# Reading a nanobody interface, substitution by substitution

The starting design is a 117-residue nanobody (VHH) set against a patch of helices and loops on its target, a dinitrogenase iron-molybdenum cofactor biosynthesis protein from Desulfurobacteriaceae.

Starting design: EVQLVESGGGLVQPGGSLTLSCAASGFTFSTYVMAWYRQAPGKKRELVAFILSSGSTGYMDSVKGRFTISRDNAKNSVYLQMNSLRAEDTAVYYCAALNAEESSVSWGQGTLVTVSS

Target: MKVAVPILDTEVQGKKLVNAHFGKSNYFAIVDIATEKLEVVKNPGLHLERGRGMLIADMFSEKNVKAVLVKEMGPGSFDKIRNILGIKVYLIPPQVKFLDDAIKKFKKGELEELLEPNEDRH

Backbone model:
């Protein structure tokens, strides 16, 4: 099972950090839960004003992503990822900063599923 | 060089049907996300329907159940079947190809659809 998480460019003490922003994240971490293998992927929609969510969703589909862990996701991306592709979206608590901690909580079933977008369009 | 050529636009009565076609060249078609946009007079261009490289599709709410997007990778073509047309569907319809490597969009020239009694 593969899980996607938006991550920051920088690390702290060799550990990857969760990006609070989804659509404008420079990178995504694709984590295979069974093997714990990590792939870092550049955001294919980074320079688009429109259509970003379509390219991100297409990349997740091509990589067989089944779940996305986020601090927030806007309506356009949520529609494509959750409603169209059926990829489940889970909420990372605000205090969780590291990728490894977010993955650990996901594996324990401790993350709440996001059933509607939670990012205002501003 | 990406080229997109739309066809199939025209004048149709309310409740009628049209099929729009978009022939593509100059890129590896099967790996692209393809979309139809439209622009009505005095309005911004808006997304109507899209089809991912996987074949998964999505639609704006006002066209769901009436419009169908499809692709034929062997013919490098994308289609929009428009049924139960309404006056508010009147617009110029644009084919779009989304390039993941460059994070860019290529546009066709557009084809006019007029729905009028």
């Amino acid at each position: 099972m593969k899980v996607a998480v938006p991550i920051l460019d920088t690390e702290v003490q060799g550990k990857k950090l969760v990006n609070a922003h989804f659509g404008k994240s420079n990178y995504f971490a694709i984590v295979d839960i069974a093997t714990e293998k990590l792939e870092v992927v550049k955001n294919p929609g980074l320079h688009l004003e429109r259509g970003r969510g379509m390219l991100i969703a297409d990349m997740f589909s091509e990589k067989n992503v089944k779940a996305v862990l986020v601090k927030e996701m806007g309506p356009g991306s949520f529609d494509k990822i959750r409603n169209i592709l059926g990829i489940k979206v889970y909420l990372i608590p605000p205090q969780v900063k590291f990728l490894d901690d977010a993955i650990k909580k996901f594996k324990k079933g401790e993350l709440e599923e996001l059933l509607e977008p939670n990012e205002d369009r501003h | 060089e990406v080229q997109l050529v739309e066809s199939g636009g025209g004048l149709v009565q309310p409740g009628g049907s049209l099929t729009l076609s978009c022939a593509a060249s100059g890129f590896t078609f099967s790996t692209y996300v393809m979309a139809w946009y439209r622009q009505a007079p005095g309005k911004k261009r808006e997304l109507v329907a899209f089809i991912l490289s996987s074949g998964s599709t999505g639609y704006m709410d006002s066209v769901k159940g009436r419009f169908t997007i499809s692709r034929d990778n062997a013919k490098n073509s994308v289609y929009l079947q428009m049924n139960s047309l309404r006056a508010e569907d009147t617009a110029v319809y644009y084919c779009a190809a989304l390039n993941a490597e460059e994070s860019s969009v290529s546009w066709g020239q557009g084809t006019l659809v007029t729905v009028s009694s």

All structures and binding outcomes here are computed predictions, untested by experiment. Numbering is sequential along each chain and follows no antibody scheme.

The binder's Val33, Leu47, Phe50 and Leu98 gather around target Met54. In CDR2, Leu52 lies against target Asp58 and Leu85, while Ser53 hydrogen-bonds to target Asp58 and Glu62. In CDR3, Ser103 and Val105 meet the target loop from Pro44 to Leu48.

Each step makes substitutions in the template, meaning the best binder so far.

## 1. S53H and S103L

How would binding shift if the binder took on S53H and S103L?

Result: It is predicted to weaken, so the template stays. His53 keeps the hydrogen bonds to target Asp58 but only rests against Glu62. Leu103 loses serine's bond to the backbone of target Pro44, although binder Ala100 settles against that proline. Either lost bond could matter.

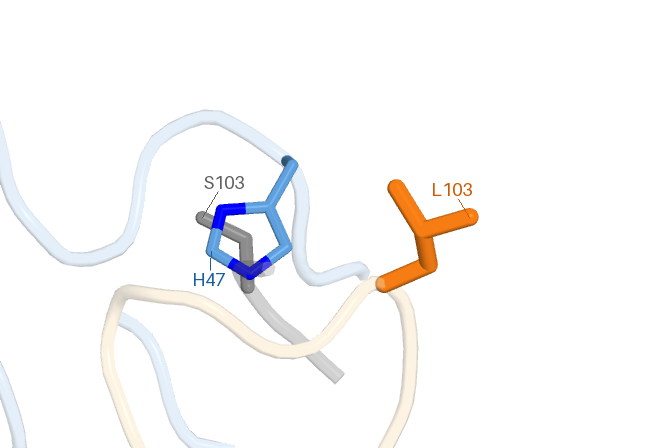
S103L near target His47, with the old binder laid onto the new pose, the old side chain gray, the new one orange and the target blue. Dashes in these pictures mark polar contacts in a single prediction; a bond that most other predictions lack is treated as absent in the text.

## 2. L52Y

How would L52Y change the interaction with the target?

Result: It is expected to weaken it greatly. Leu52 fits against target Asp58 and Leu85, whereas the tyrosine variant cannot be placed reliably. The ring may be too large for this space.

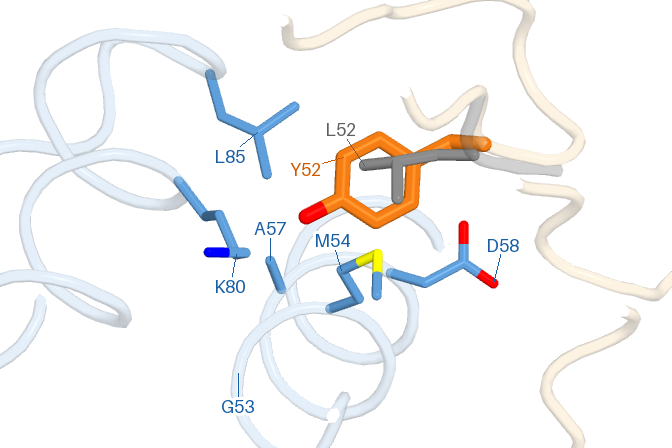
L52Y laid onto the earlier pose, near target Met54, Ala57, Asp58 and Leu85.

## 3. S103N

Does S103N give the target a stronger partner than the template?

Result: No, a far weaker one is predicted, with no dependable binding arrangement. Serine's short hydroxyl side chain reaches the backbone of target Pro44, and a longer amide may be unable to reproduce that geometry.

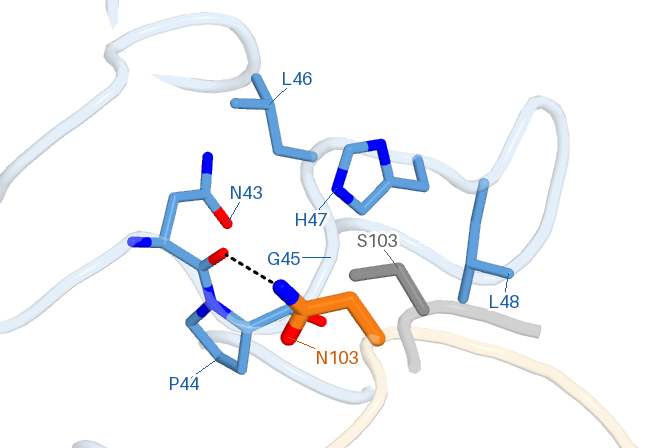
S103N beside the target loop from Asn43 to Leu48.

## 4. A100S and S103W

What is the binding verdict on A100S with S103W?

Result: Unfavorable, with much weaker predicted binding. In the template, Ala100 grazes target Pro44 and Leu55 while Ser103 bonds to the loop. The variant's placement is uncertain. Tryptophan's bulk is a plausible cause, but the two CDR3 substitutions cannot be separated.

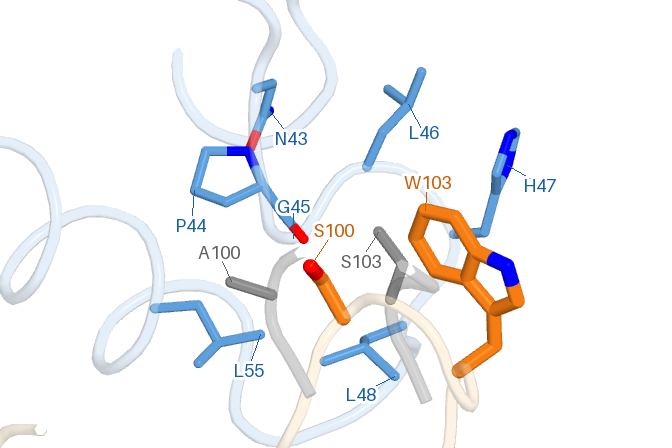
A100S and S103W near target Pro44, His47 and Leu55.

## 5. N99G

How would binding shift with N99G?

Result: It is predicted to fall sharply. Asn99 only brushes target Leu55, and the variant has no reliable fit, so contacts do not explain the loss. Glycine may make CDR3 too flexible.

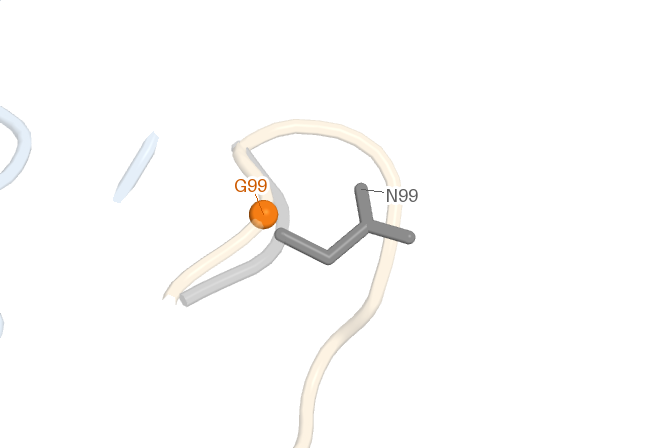
N99G laid onto the earlier pose, with no target residue close enough to draw.

## 6. S56D and S103T

How would S56D with S103T change the interaction?

Result: It would weaken it severely in the model, leaving no trustworthy complex. Ser56 sits at the edge of target Leu85, a poor neighbor for a charge, and threonine's methyl could disturb the bond from binder position 103 to target Pro44. Either may contribute.

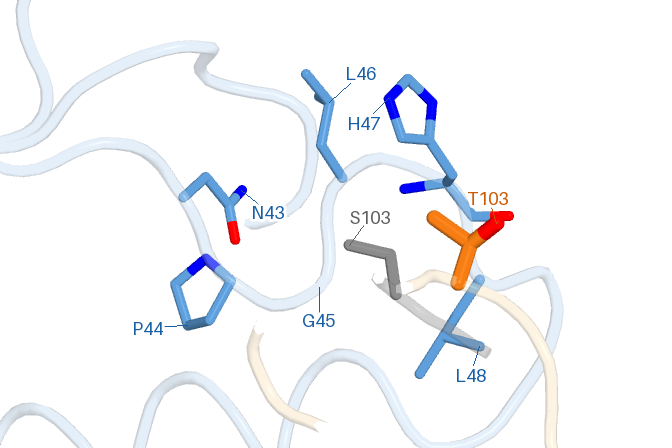
S103T laid onto the earlier pose, beside target Asn43 to Leu48.

## 7. A100W and S103Y

Do A100W and S103Y give the target a stronger partner?

Result: No, the prediction is for a much weaker one, with no settled position. Two small CDR3 residues near target Pro44 become large aromatics, which may crowd the loop and displace the hydrogen bond that Ser103 supplies.

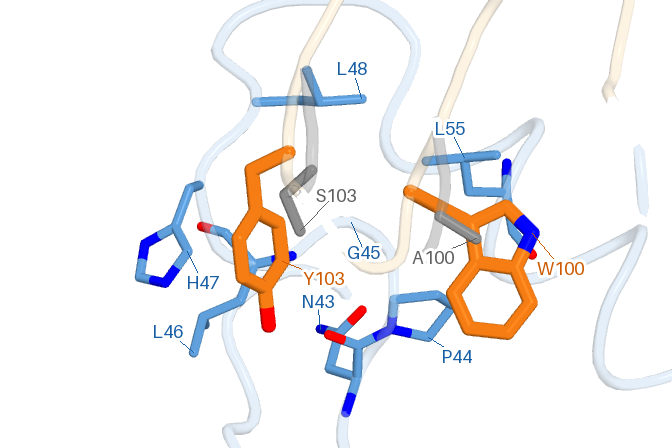
A100W and S103Y laid onto the earlier pose, near target Pro44, His47 and Leu55.

## 8. S53G

What is the verdict on S53G?

Result: Unfavorable, as computed binding is far weaker. Ser53 hydrogen-bonds to target Asp58 and Glu62, and the glycine variant finds no convincing fit. Removing the hydroxyl probably deprives these acids of a donor and may loosen CDR2.

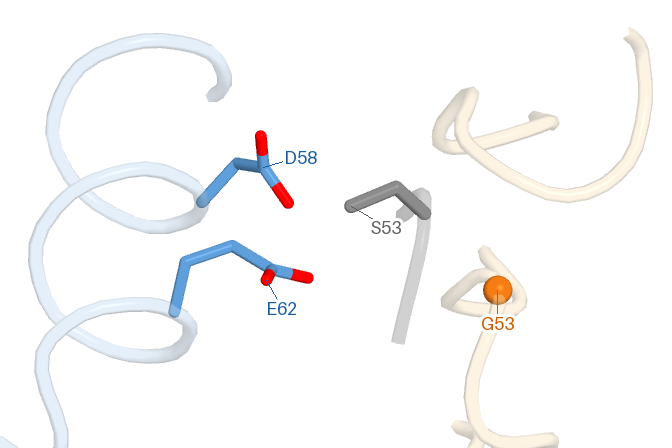
S53G beside target Asp58 and Glu62.

## 9. A100R

How would binding shift if the binder took on A100R?

Result: It is predicted to strengthen, and this variant becomes the template. Where alanine hardly reaches the target, Arg100 lies against its Pro44 and Met59 and forms salt bridges with its Asp58 and Glu62. A long, positively charged side chain appears to suit this acidic patch. Binder Trp107 also gains contact with target Arg50.

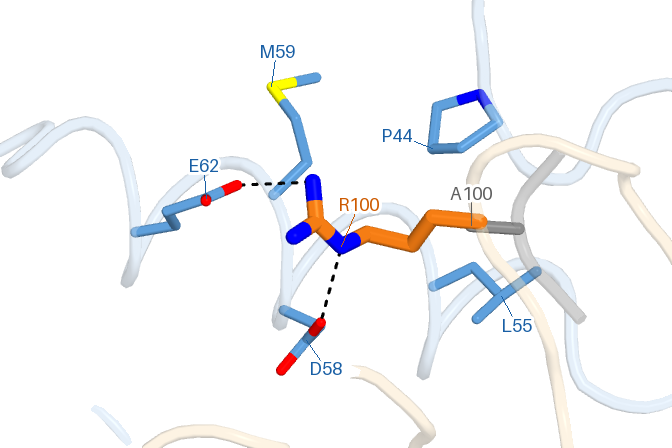
A100R among target Pro44, Leu55, Asp58, Met59 and Glu62.

## 10. N99D and R100Q

How would N99D with R100Q change the interaction?

Result: It is expected to weaken it greatly, and the variant cannot be positioned with confidence. Glutamine lacks the charge behind Arg100's salt bridges, while Asp99 brings a negative charge toward an acidic surface. Both may hurt.

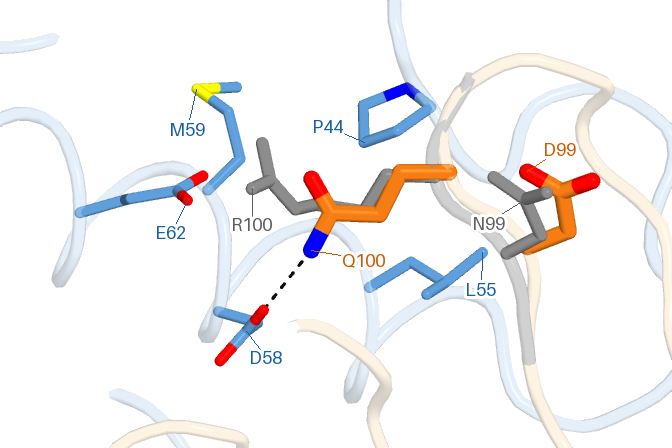
N99D and R100Q with target Pro44, Asp58, Met59 and Glu62.

## 11. L98N and N99S

Do L98N and N99S make a stronger partner than the template?

Result: No, a far weaker one is predicted. Leu98 covers target Gly51, Met54 and Leu55, but Asn98 retains only Leu55. Ser99 loses even asparagine's faint contact. The lost hydrophobic packing seems the likelier cause, though it is not isolated.

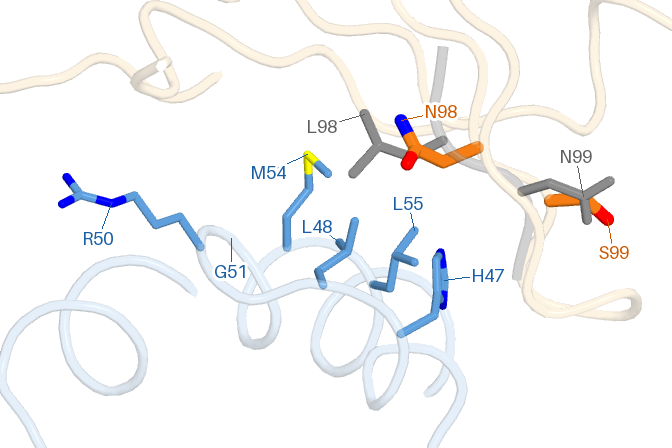
L98N and N99S near target Gly51, Met54 and Leu55.

## 12. S103N with Arg100 present

What is the verdict on S103N in the current template?

Result: Unfavorable, with weaker predicted binding. Asn103 touches target Pro44 but loses serine's hydrogen bond to that backbone and its contact with target His47. The drop is milder than in step 3, perhaps because Arg100 helps hold the binder in place.

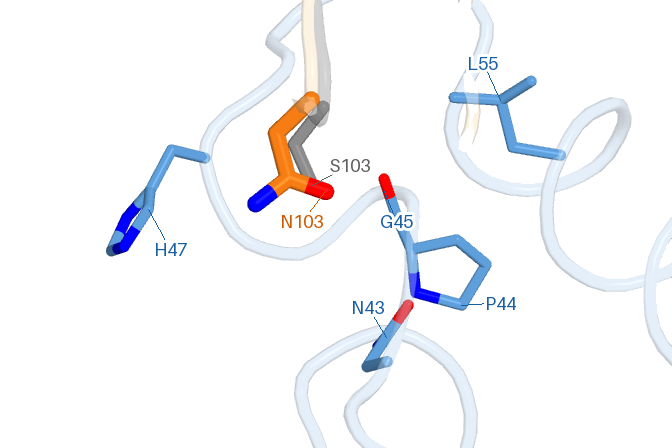
S103N near target Pro44, Gly45 and His47.

## 13. T31N and L52I

How would binding shift with T31N and L52I?

Result: It is predicted to weaken. In CDR1, Asn31 gives up threonine's glancing contact with target Asp58, while Ile52 keeps leucine's partners, target Asp58 and Leu85. These small differences do not clearly explain the decline.

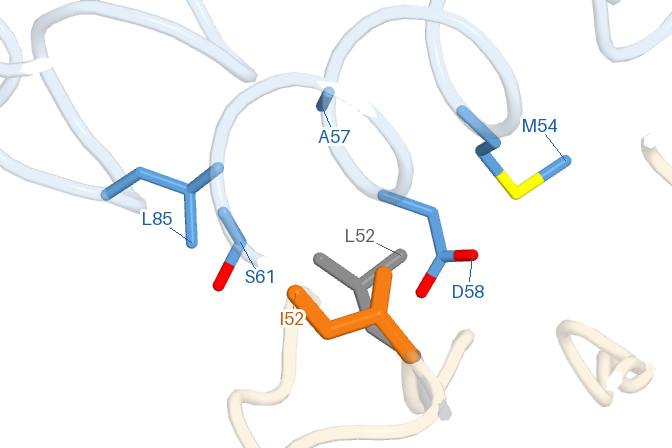
L52I near target Ala57, Asp58 and Leu85.

## 14. L52W and S56Y

How would L52W with S56Y change the interaction?

Result: It would weaken it drastically in the model, with no credible placement. Both original residues sit near target Leu85, and two large rings may overfill that space, in line with step 2.

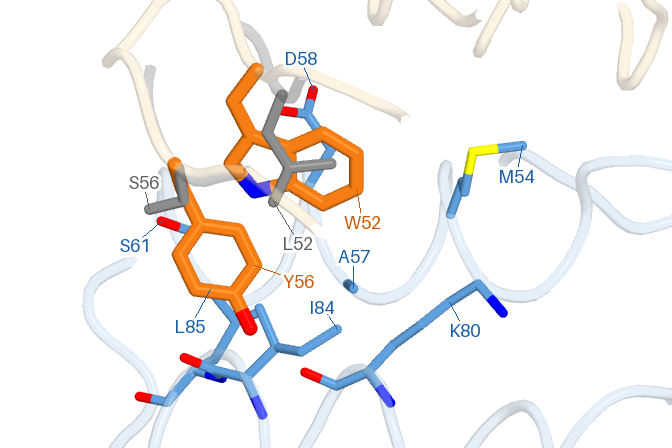
L52W and S56Y laid onto the earlier pose, near target Asp58, Ile84 and Leu85.

## 15. S53M and L98I

Do S53M and L98I give the target a stronger partner?

Result: No, a much weaker one is expected, and its contacts are unresolved. Methionine cannot replace serine's side-chain bond to target Asp58, and isoleucine's earlier branch may fit poorly against target Gly51, Met54 and Leu55. Their separate effects are unknown.

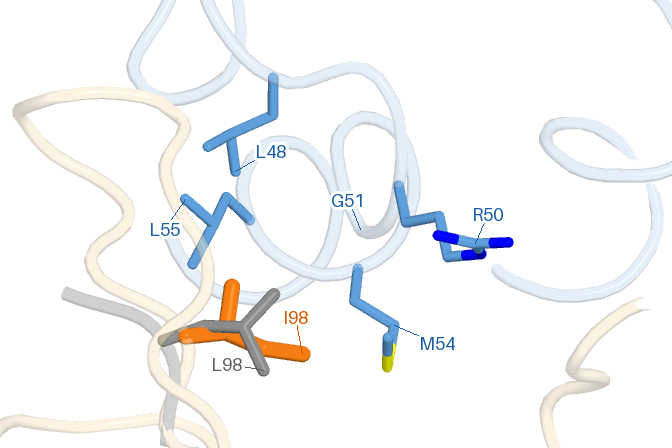
L98I laid onto the earlier pose, near target Gly51, Met54 and Leu55.

## 16. S53T and S54N

What is the binding verdict on S53T with S54N?

Result: Favorable, with stronger predicted binding, so both join the template. Thr53 preserves the hydrogen bonds to target Asp58 and adds packing against it. Asn54 turns serine's faint contact with target Ser61 into a hydrogen bond. Each slightly larger polar residue may help.

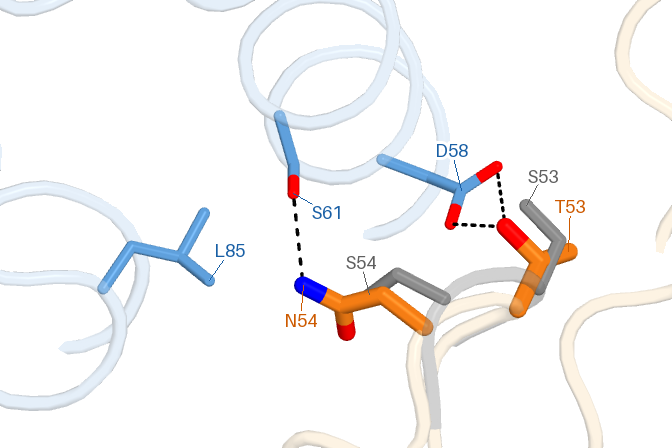
S53T and S54N beside target Asp58, Ser61 and Leu85.

## 17. G58H

How would binding shift if the binder took on G58H?

Result: It is predicted to weaken, so glycine stays. Binder Gly58 only skims target Ile84, whereas histidine leans on it and hydrogen-bonds to target Asp79. However, binder Arg100 loses its packing against target Glu62, suggesting that the local gain costs fit elsewhere.

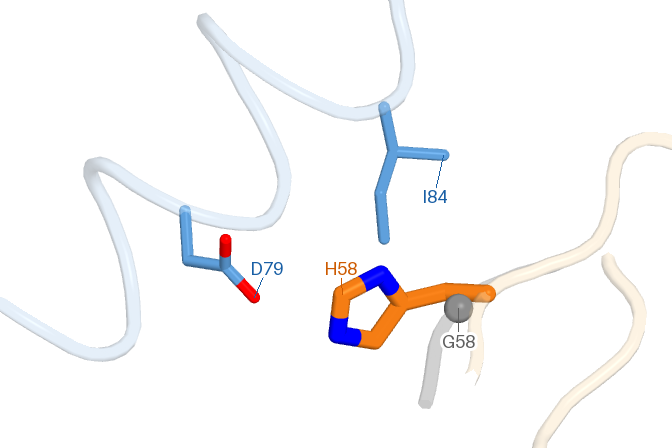
G58H beside target Asp79 and Ile84.

## 18. V33K and L52N

How would V33K with L52N change the interaction?

Result: It is expected to weaken it greatly, and no reliable complex emerges. Val33 in CDR1 contacts target Met54, Leu55 and Asp58, and Leu52 reaches target Leu85. Charged and polar replacements probably suit this largely hydrophobic center poorly, despite the nearby acid.

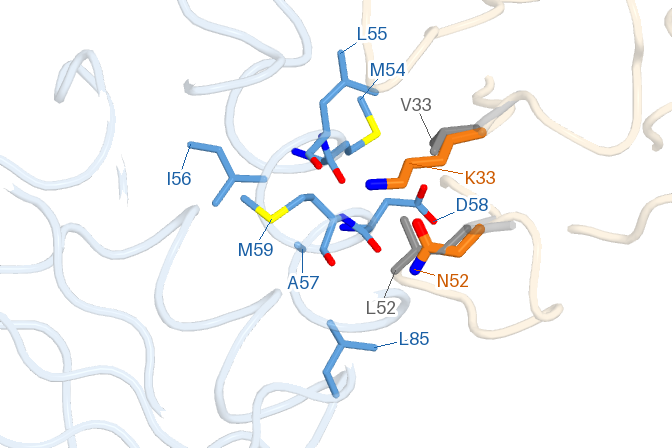
V33K and L52N laid onto the earlier pose, near target Met54, Leu55, Asp58 and Leu85.

## 19. T57I and N99S

Do T57I and N99S make a stronger partner than the template?

Result: Yes, a stronger one is predicted, and both are kept. Before and after, binder position 57 only grazes target Ile84, as position 99 does target Leu55, so local contacts do not explain the gain. Binder Arg45, in the framework, gains a backbone hydrogen bond with target Arg50, possibly through a small change in seating.

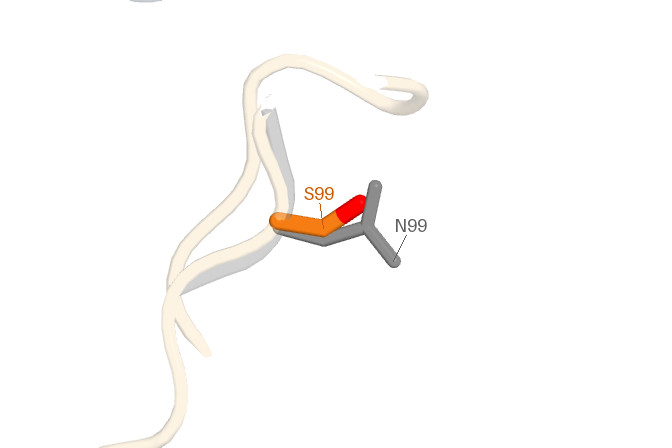
N99S, with no target residue close enough to draw.

## The best design

The design from step 19 ranks highest, carrying S53T, S54N, T57I, N99S and A100R. Its predicted binding is far better than the starting design's, and its interface is modelled with confidence.

Final design: EVQLVESGGGLVQPGGSLTLSCAASGFTFSTYVMAWYRQAPGKKRELVAFILTNGSIGYMDSVKGRFTISRDNAKNSVYLQMNSLRAEDTAVYYCAALSREESSVSWGQGTLVTVSS

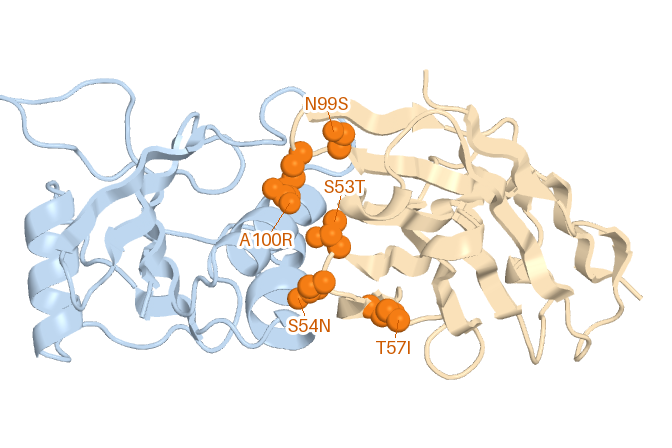
The whole final complex, with the target pale blue, the binder pale orange and side chains that differ from the start as orange spheres.

## What this target wants

The predictions favor a hydrophobic center around target Met54, built from binder Val33, Ala35, Tyr37, Leu47, Phe50 and Leu98, with Leu52 extending it to target Leu85. At the target's acidic Asp58 and Glu62, they favor arginine at binder position 100 and a small hydroxyl residue at 53. The best-ranked pairing is Thr53 with Asn54, which bonds to target Ser61.

Along the target's loops, serine at binder position 103 bonds to the Pro44 backbone, and every variant replacing it ranks lower. Binder Val105 covers target Leu48, while framework residues Tyr37, Arg45 and Trp107 meet target Arg50.

In the binder, the predictions disfavor glycine at 53 or 99, tyrosine at 52, asparagine at 103 and histidine at 58. Paired substitutions also suggest, less firmly, avoiding polar residues at 33, 52 and 98, bulky rings at 52 and 103, and loss of the positive charge at 100.